# Changing a minibinder against an HTH cro/C1-type protein

The target was an HTH cro/C1-type domain-containing protein from Lentisphaerota.

Target sequence: MSNNIPDTSLFIHVVIELTHGGKRYAAAIRLNKEEVMESIDWRHVVSELLGRLFFTENEFARLCGVSRQTVSNWKRGSRSPGIYSRKKMFEIMEKLNVDVDDLSASGKGLKTRNKDVKTLVEIYARLPDTRKKELLNFARYTIESLKKSKLTPEK

Starting binder: MNDIEYEVTAKVALEKVGVYFEDYRDVVMRVEIRDGKKVVVVNARDKDGEPMTYTVYFENLDQ

In silico complex, binder last:
């Protein structure tokens, strides 16, 4: 008999229903909440959030309520985010409309079907280097404005 | 709990029963509301192109 009686708040009870070929199947399972969070490749998630959303390590640290060194450790994989930091990252992703598929560790290049995105990439590729920098600076300005309007740093 | 947390939890649950999104085509995952509760619906196609739907229901997640 284990001395550690499971707390039901530590588990998620899940029913999975499959419909395939007009037939229905179901399975019930129990998930450990920490196991769910540990299945995420947090090193990859942090690296993608910083790179795609133009966060500096300092800026991201303030949003998560941690030190810059902690963010650096997350990027290297020497530490994993704690429960509070994970919640903050999910809030950032939701507020900025980040797709969960973009967080996949199997991470192929982004699939884009949006015509405007394709056009923007083609424009960028044809610009001289000075004009490329100007376009990126404007994009950074735009995303920085959005981040300030949607996000509130901790402290 | 936000929608991304539901989606991650659903993906892990599916993996526990041997369902990996990498094995399917045209995978689309959404959070829906049914009977006042959030569920995750995954539409995909198998290797033969047949449509499949997984619906993931949660208990004890609203705390």
């Amino acid at each position: 008999m284990s001395n550690n009686i499971p707390d039901t708040s530590l588990f998620i009870h899940v029913v999975i229903e499959l419909t395939h070929g007009g037939k229905r199947y179901a399975a019930a399972i129990r998930l450990n909440k920490e196991e769910v969070m540990e299945s995420i490749d947090w090193r990859h998630v942090v690296s993608e959030l910083l790179g795609r959303l133009f966060f500096t390590e300092n800026e991201f640290a303030r949003l998560c309520g941690v030190s810059r060194q902690t963010v650096s450790n997350w990027k290297r994989g020497s530490r994993s985010p704690g429960i509070y930091s994970r919640k903050k990252m999910f809030e950032i992703m939701e507020k900025l409309n980040v797709d969960v598929d973009d967080l996949s560790a199997s991470g192929k290049g982004l699939k884009t079907r949006n015509k405007d995105v394709k056009t923007l990439v083609e424009i960028y590729a044809r610009l001289p280097d000075t004009r490329k920098k100007e376009l990126l600076n404007f994009a950074r300005y735009t995303i920085e404005s959005l981040k300030k309007s949607k996000l509130t740093p901790e402290k | 709990m936000n929608d991304i947390e539901y989606e991650v939890t659903a993906k892990v649950a599916l993996e526990k029963v041997g369902v990996y999104f990498e094995d399917y085509r045209d995978v689309v995952m959404r959070v829906e509301i049914r009977d006042g509760k959030k569920v995750v619906v995954v539409n995909a196609r198998d290797k033969d192109g047949e449509p499949m739907t997984y619906t993931v229901y949660f208990e004890n997640l609203d705390q």

All structures here were modeled, so every effect on binding is a prediction, not a measurement.

## Trial 1: E22P, P51N

Binder loop residue Glu22 had no consistent partner, and strand residue Pro51 grazed target Thr19 and His20. Computed against the starting design, the pair was flat for binding and was dropped. Pro22 reached target Lys108, while binder Asp46 lost its hydrogen bond to target His20, apparently at little cost.

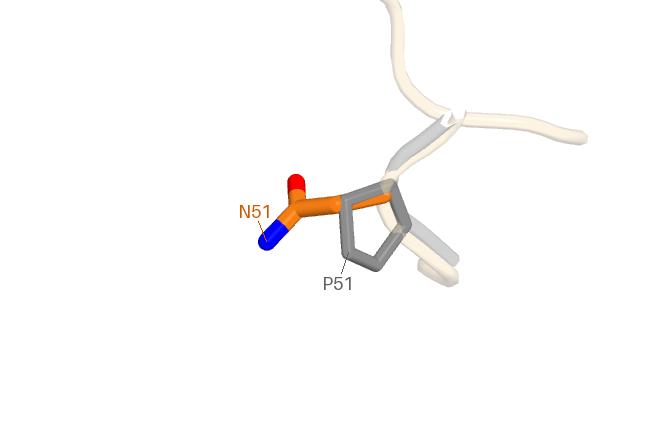
P51N, with the old side chain gray and the new one orange; target residues, blue in these close-ups, are too distant to appear. Only one of the repeated predictions is pictured each time, with dashes for its possible hydrogen bonds; the discussion ignores those that don't recur across predictions.

## Trial 2: E5M, E22S, Y57H, N60G

The binder's helical Glu5 rested on target Phe90. Its Tyr57 paired backbones with target Val15 and hydrogen-bonded to Glu17, while Glu22 and Asn60 touched little. Set against the working design, still the starting sequence, this variant was a predicted equivalent and was not kept. The pose shifted, with Met5 adding target Met93 and His57 preserving the tyrosine's contacts.

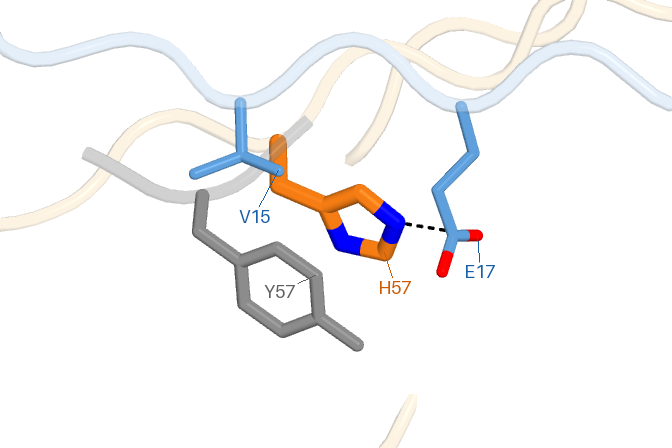
Y57H beside target Val15 and Glu17.

## Trial 3: E5D, Y57F

These changes shortened Glu5, by target Phe90, and removed the hydroxyl from Tyr57, by target Glu17. The prediction was weaker binding than the working design. Asp5 sat near the like-charged target Asp101, Phe57 lost the Glu17 hydrogen bond, and binder Ile4 left target Phe90 and Met93. Any of these could have contributed.

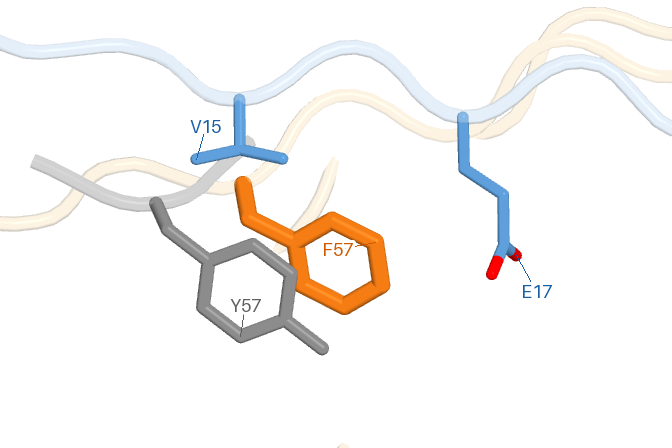
Y57F beside target Val15 and Glu17.

## Trial 4: L14R, D46T

Binder Leu14 lay against target Ile16, and Asp46 hydrogen-bonded to target His20. The pair was likely a large setback. Neither replacement held a contact, and binder Lys16 lost its salt bridge to target Glu35. Since the His20 bond had seemed dispensable in trial 1, the likelier cause was arginine's charge beside a hydrophobic surface.

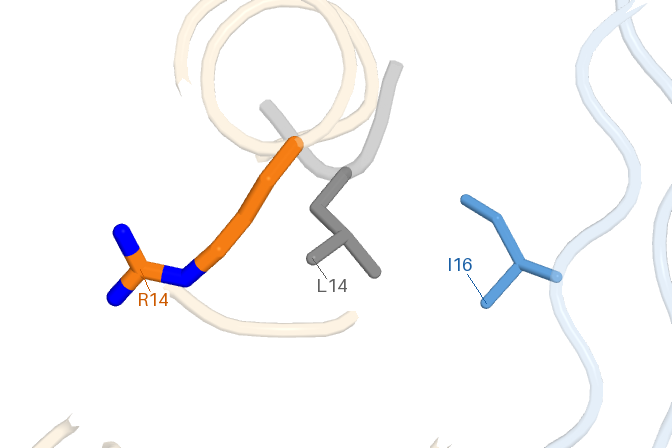
L14R with target Ile16.

## Trial 5: M52V, Y54F

On the binder's edge strand, Met52 covered target Leu18 and His20, and Tyr54 also met Leu18. The modeled complex suggested unchanged binding, so the working design stood. Val52 retained only His20, while Phe54 stayed on Leu18, a nonpolar contact that presumably needed no hydroxyl.

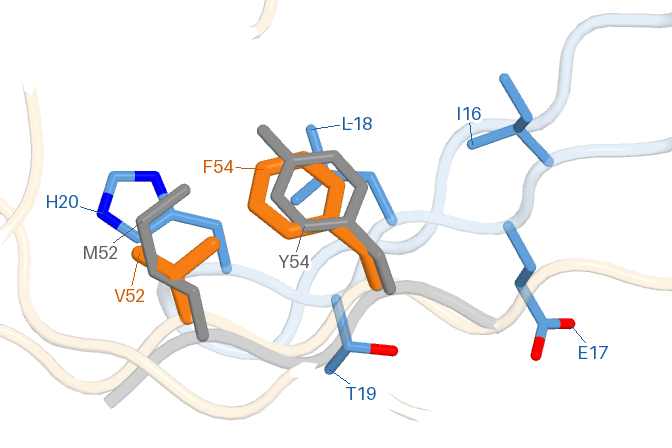
M52V and Y54F along target Ile16 to His20.

## Trial 6: E5I, V17L, V56I, Y57H

Binder Glu5 touched target Phe90, Val17 touched Ile16 and Ile29, Val56 touched Ile16, and Tyr57 spanned Val15 and Glu17. The computed outcome was flat, and nothing was retained. Ile5 added target Met37 and Leu17 added Ala27, but His57 lost side-chain contact with Val15. There seemed to be room for slightly larger hydrophobic residues, without a net gain.

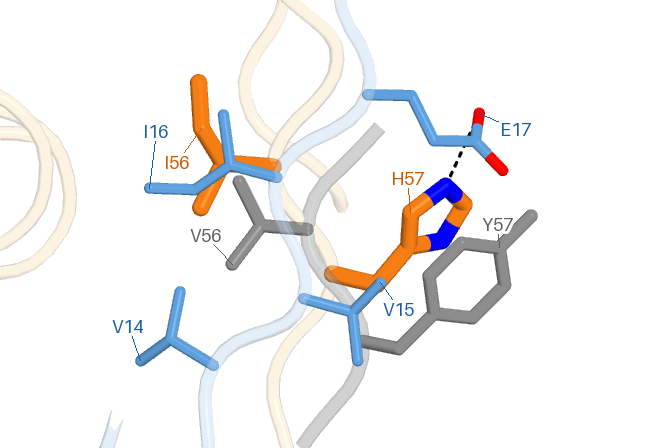
Y57H and V56I along target Val14 to Glu17.

## Trial 7: E5T, L14R, K16F, Q63D

Binder Glu5 and Leu14 met target Phe90 and Ile16 respectively, and the terminal Gln63 was free. Lys16 lay across target Ile29 and Leu31 and formed a salt bridge with Glu35. Against the working design, this variant was a far weaker predicted binder. It could not be placed reliably on the target. Arg14 was again a suspect, as was removing the lysine's charge.

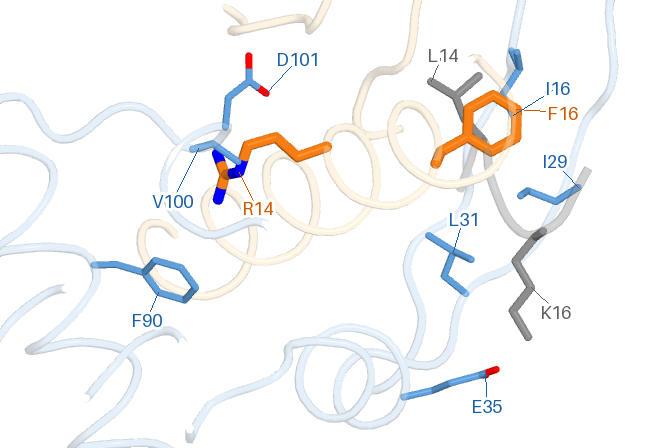
K16F and L14R laid onto the earlier pose, with target Ile16, Ile29, Leu31 and Glu35.

## Trial 8: E7K, V28E

The binder's helical Glu7 leaned on target Val100, while strand residue Val28 had no lasting contact. Binding was expected to be stronger, and this variant became the working design. Lys7 stayed on Val100, where binder Val8 took over from Ile4, and Glu28 remained out of contact. A positive charge may have suited the nearby target Asp99 and Asp101, although no salt bridge appeared and neither change was tried alone.

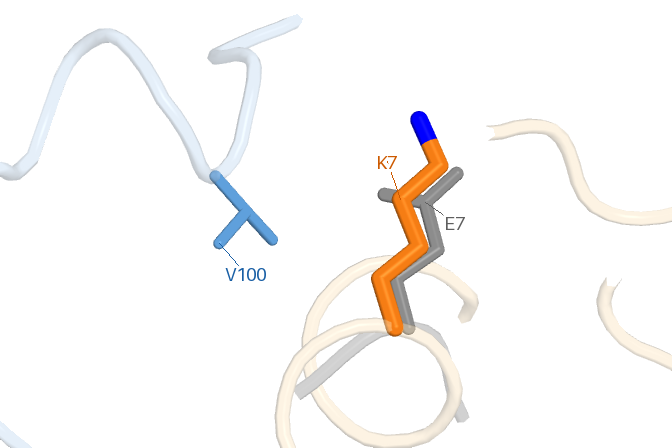
E7K beside target Val100.

## Trial 9: E5Y, K7I, A13F, E59Y

Binder Glu5 touched target Phe90, Lys7 touched Val100, and helical Ala13 faced Val14 and Leu31. Glu59 paired backbones with target His13. The set was likely a setback. Phe13 reached target Ile12, Ile29 and Val36 as well, and both tyrosines gained neighbors, but Ile7 only brushed Val100. More contact did not mean a better prediction, perhaps because the ring crowded a space suited to alanine.

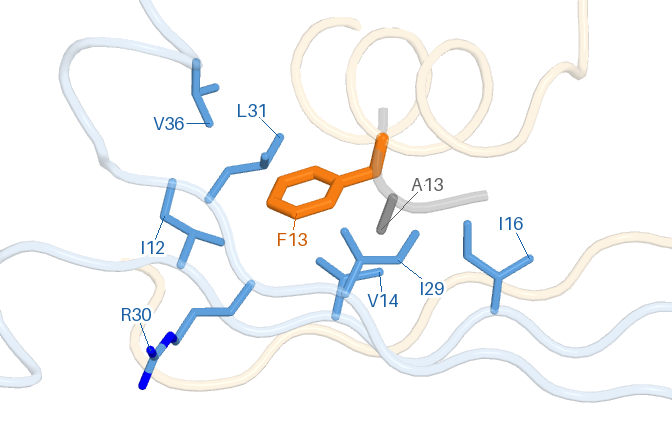
A13F among target Ile12, Val14, Ile29, Leu31 and Val36.

## Trial 10: E5V, A13D

Here the binder replaced Glu5, on target Phe90, and Ala13, against target Val14 and Leu31. Modeling suggested much looser binding and gave no trustworthy placement. Position 5 had already accepted methionine and isoleucine, so burying aspartate among hydrophobic side chains was the more plausible problem.

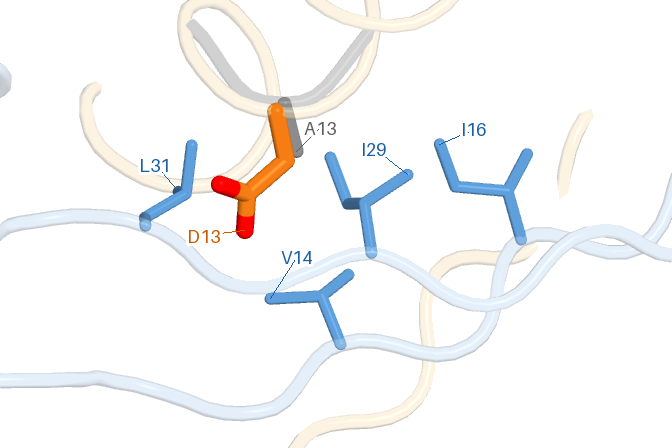
A13D laid onto the earlier pose, with target Val14, Ile16, Ile29 and Leu31.

## Trial 11: L14I, P51D, M52Y, Y54H

Binder Leu14 contacted target Ile16, Pro51 skimmed Thr19 and His20, and Met52 and Tyr54 shared Leu18. Computed against the working design, the result was flat, and the changes were set aside. Ile14, Tyr52 and His54 kept their predecessors' partners. Asp51 made a backbone hydrogen bond with target His20, while binder Asp46 and Tyr57 lost their bonds to His20 and Glu17. This end of the strand appeared forgiving.

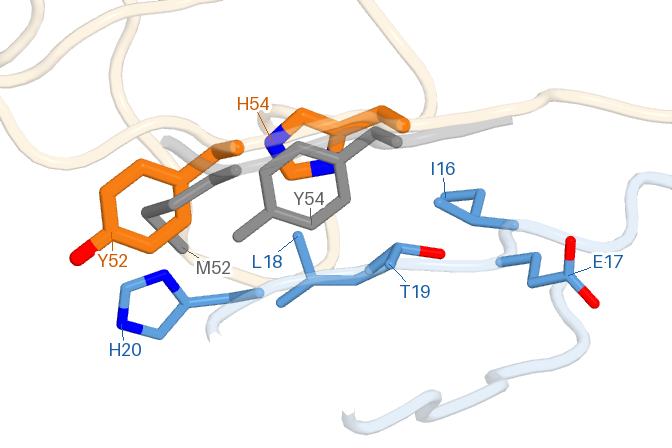
M52Y and Y54H along target Ile16 to His20.

## Trial 12: N2S, L14I, Y57I, F58L

Binder Asn2 touched target Glu94 and hydrogen-bonded to the Phe90 backbone. Leu14 met target Ile16, Tyr57 met Val15 and Glu17, and Phe58 met Val14. The variant was a stronger predicted binder and became the working design.

Ser2 kept only Glu94, and Ile14 drew back from Ile16. Ile57 preserved the Val15 pairing but gave up Glu17, while Leu58 stayed on Val14. Binder Ile4 left target Phe90, gaining Val98, Leu103 and a backbone hydrogen bond with Glu94. That reseating may have helped, as may isoleucine's preference for strands at 57, but no change could be credited individually.

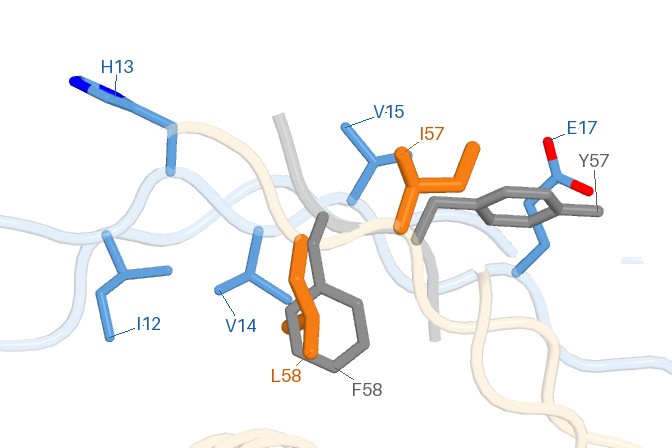
Y57I and F58L with target Ile12, His13, Val14, Val15 and Glu17.

## Trial 13: V17H, E59F

Binder Val17 sat against target Ile16 and Ile29, and Glu59 paired with the target's His13 backbone. Binding was expected to fall far below that of the working design, and no dependable complex emerged. Polar histidine probably suited that hydrophobic patch less than valine or leucine had, though Phe59 could also have been responsible.

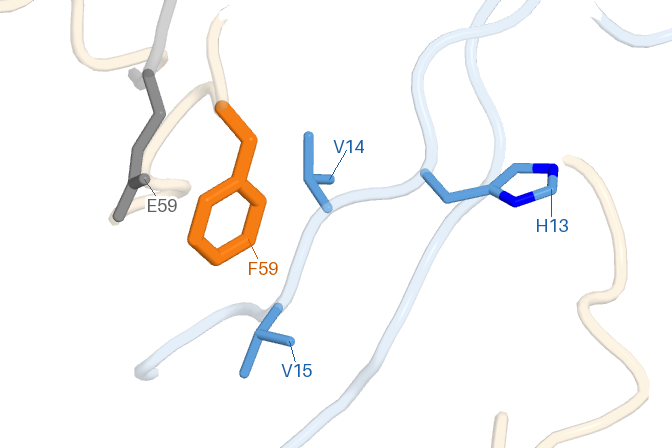
E59F near target His13, Val14 and Val15.

## Trial 14: I4V, D46T

Binder Ile4 nestled among target Met93, Val98 and Leu103, and Asp46 hydrogen-bonded to target His20. The pair was likely a setback. Val4 lost Val98 and Leu103, settling by Phe90, Met93 and Glu94, while Thr46 and binder Glu50 drew away from His20. Valine may have been too short for the pocket, but both sites lost contacts.

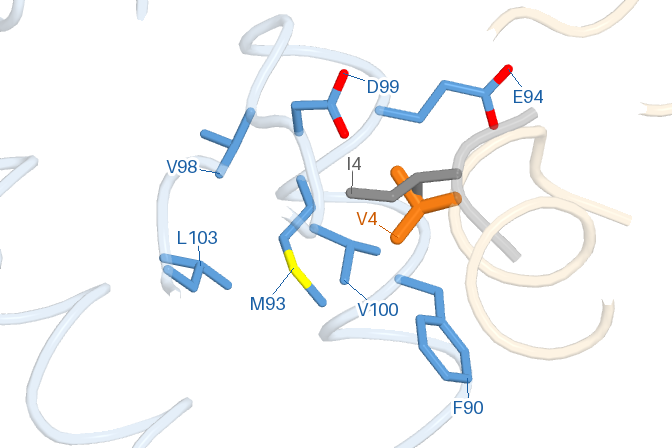
I4V with target Phe90, Met93, Glu94, Val98 and Leu103.

## Trial 15: K11R, A13V

On the binder helix, Lys11 grazed target Val100 and Ala13 touched target Val14. The modeled complex suggested no change in binding, and the working design stood. Arg11 hydrogen-bonded to the backbone of target Asp101 and Leu103, and Val13 added Ile16 and Leu31. The helix's backbone bonds with target Glu94 disappeared, possibly offsetting those gains.

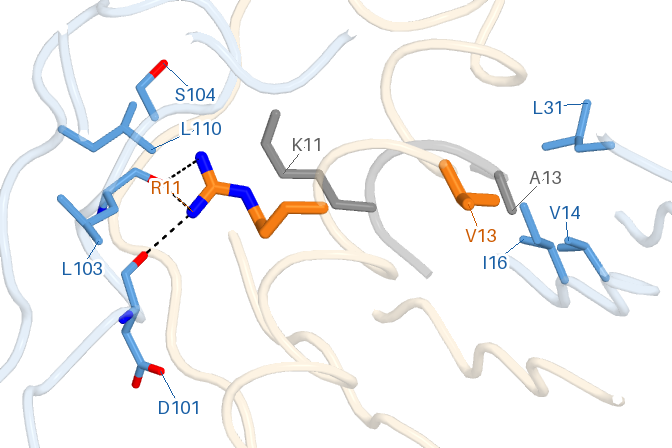
K11R and A13V with target Val14, Ile16, Leu31, Asp101 and Leu103.

## Trial 16: I4V, A13K, P51H, E59L

Binder Ile4 filled the pocket by target Met93, and Ala13 faced target Val14. Pro51 skimmed target Thr19 to Gly21, and Glu59 paired with His13. The computed outcome was strongly negative, with no credible binding arrangement. A buried charge at 13 was a plausible cause, as in trial 10, possibly compounded by the shorter Val4.

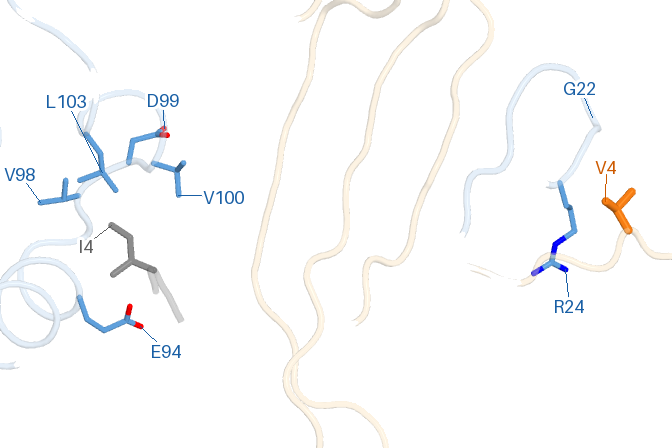
I4V laid onto the earlier pose, with target Glu94, Val98, Val100 and Leu103.

## Trial 17: A13L, E59K

Binder Ala13 touched target Val14, and Glu59 paired with target His13. Against the working design, this variant was a far weaker predicted binder. Leu13 added target Val36 and Lys59 kept the pairing, so the contacts explained little. Crowding at 13 or the charge reversal at 59 might have mattered.

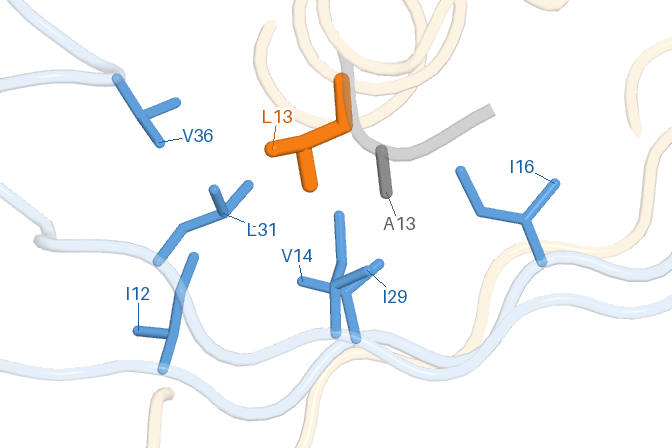
A13L among target Ile12, Val14, Ile16, Ile29, Leu31 and Val36.

## Trial 18: I4E, K11R

Binder Ile4 contacted target Met93, Val98 and Leu103, while Lys11 lightly met target Val100. The prediction was weaker binding than the working design. Glu4 left the pocket, hydrogen-bonding to the Val100 backbone near the like-charged target Asp99. Arg11 formed a salt bridge with target Asp101. Because trial 15 had tolerated Arg11, Glu4 was the likelier liability.

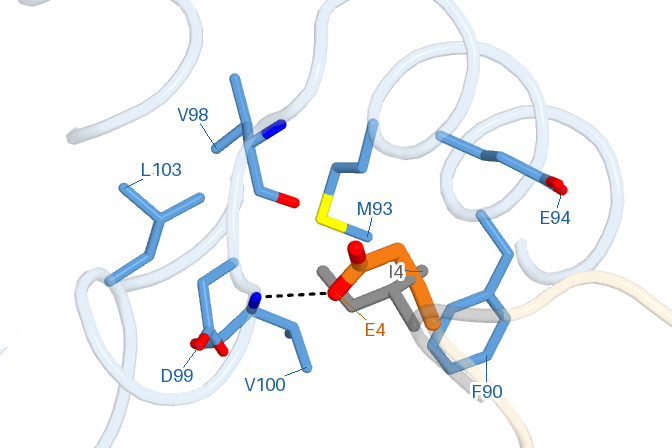
I4E with target Phe90, Met93, Glu94, Asp99 and Val100.

## The final design and what the target wants

The best design came from trial 12 and carried N2S, E7K, L14I, V28E, Y57I and F58L. Its predicted binding was far better than the start's, with a confidently modeled interface.

Final binder: MSDIEYKVTAKVAIEKVGVYFEDYRDVEMRVEIRDGKKVVVVNARDKDGEPMTYTVILENLDQ

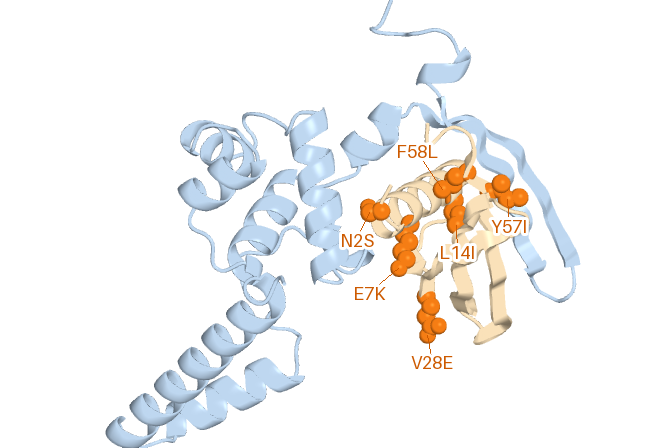
The final complex, with the target pale blue, the binder pale orange and changed side chains as orange spheres.

The predictions favored a binder strand whose residues 53, 55, 57 and 59 paired backbones with target Thr19, Glu17, Val15 and His13. Hydrophobic residues at binder 56 and 58 covered target Ile16 and Val14. Positions 51, 52 and 54 were permissive, and position 57 needed no hydrogen bond to Glu17.

On the binder helix, they favored isoleucine at 4 for target Met93, Val98 and Leu103, alanine or valine at 13, leucine or isoleucine at 14, and valine or leucine at 17. Val8 and Val12 completed that hydrophobic face, flanked by Lys7 on target Val100 and Lys16 bridging to target Glu35.

The predictions argued against charge at binder 4, 13 or 14, a shorter residue at 4, bulk at 13 and histidine at 17. Every replacement of binder Glu59 also fared poorly, but always alongside a change at 13 or 17. All changes came in groups, so these preferences remained inferences.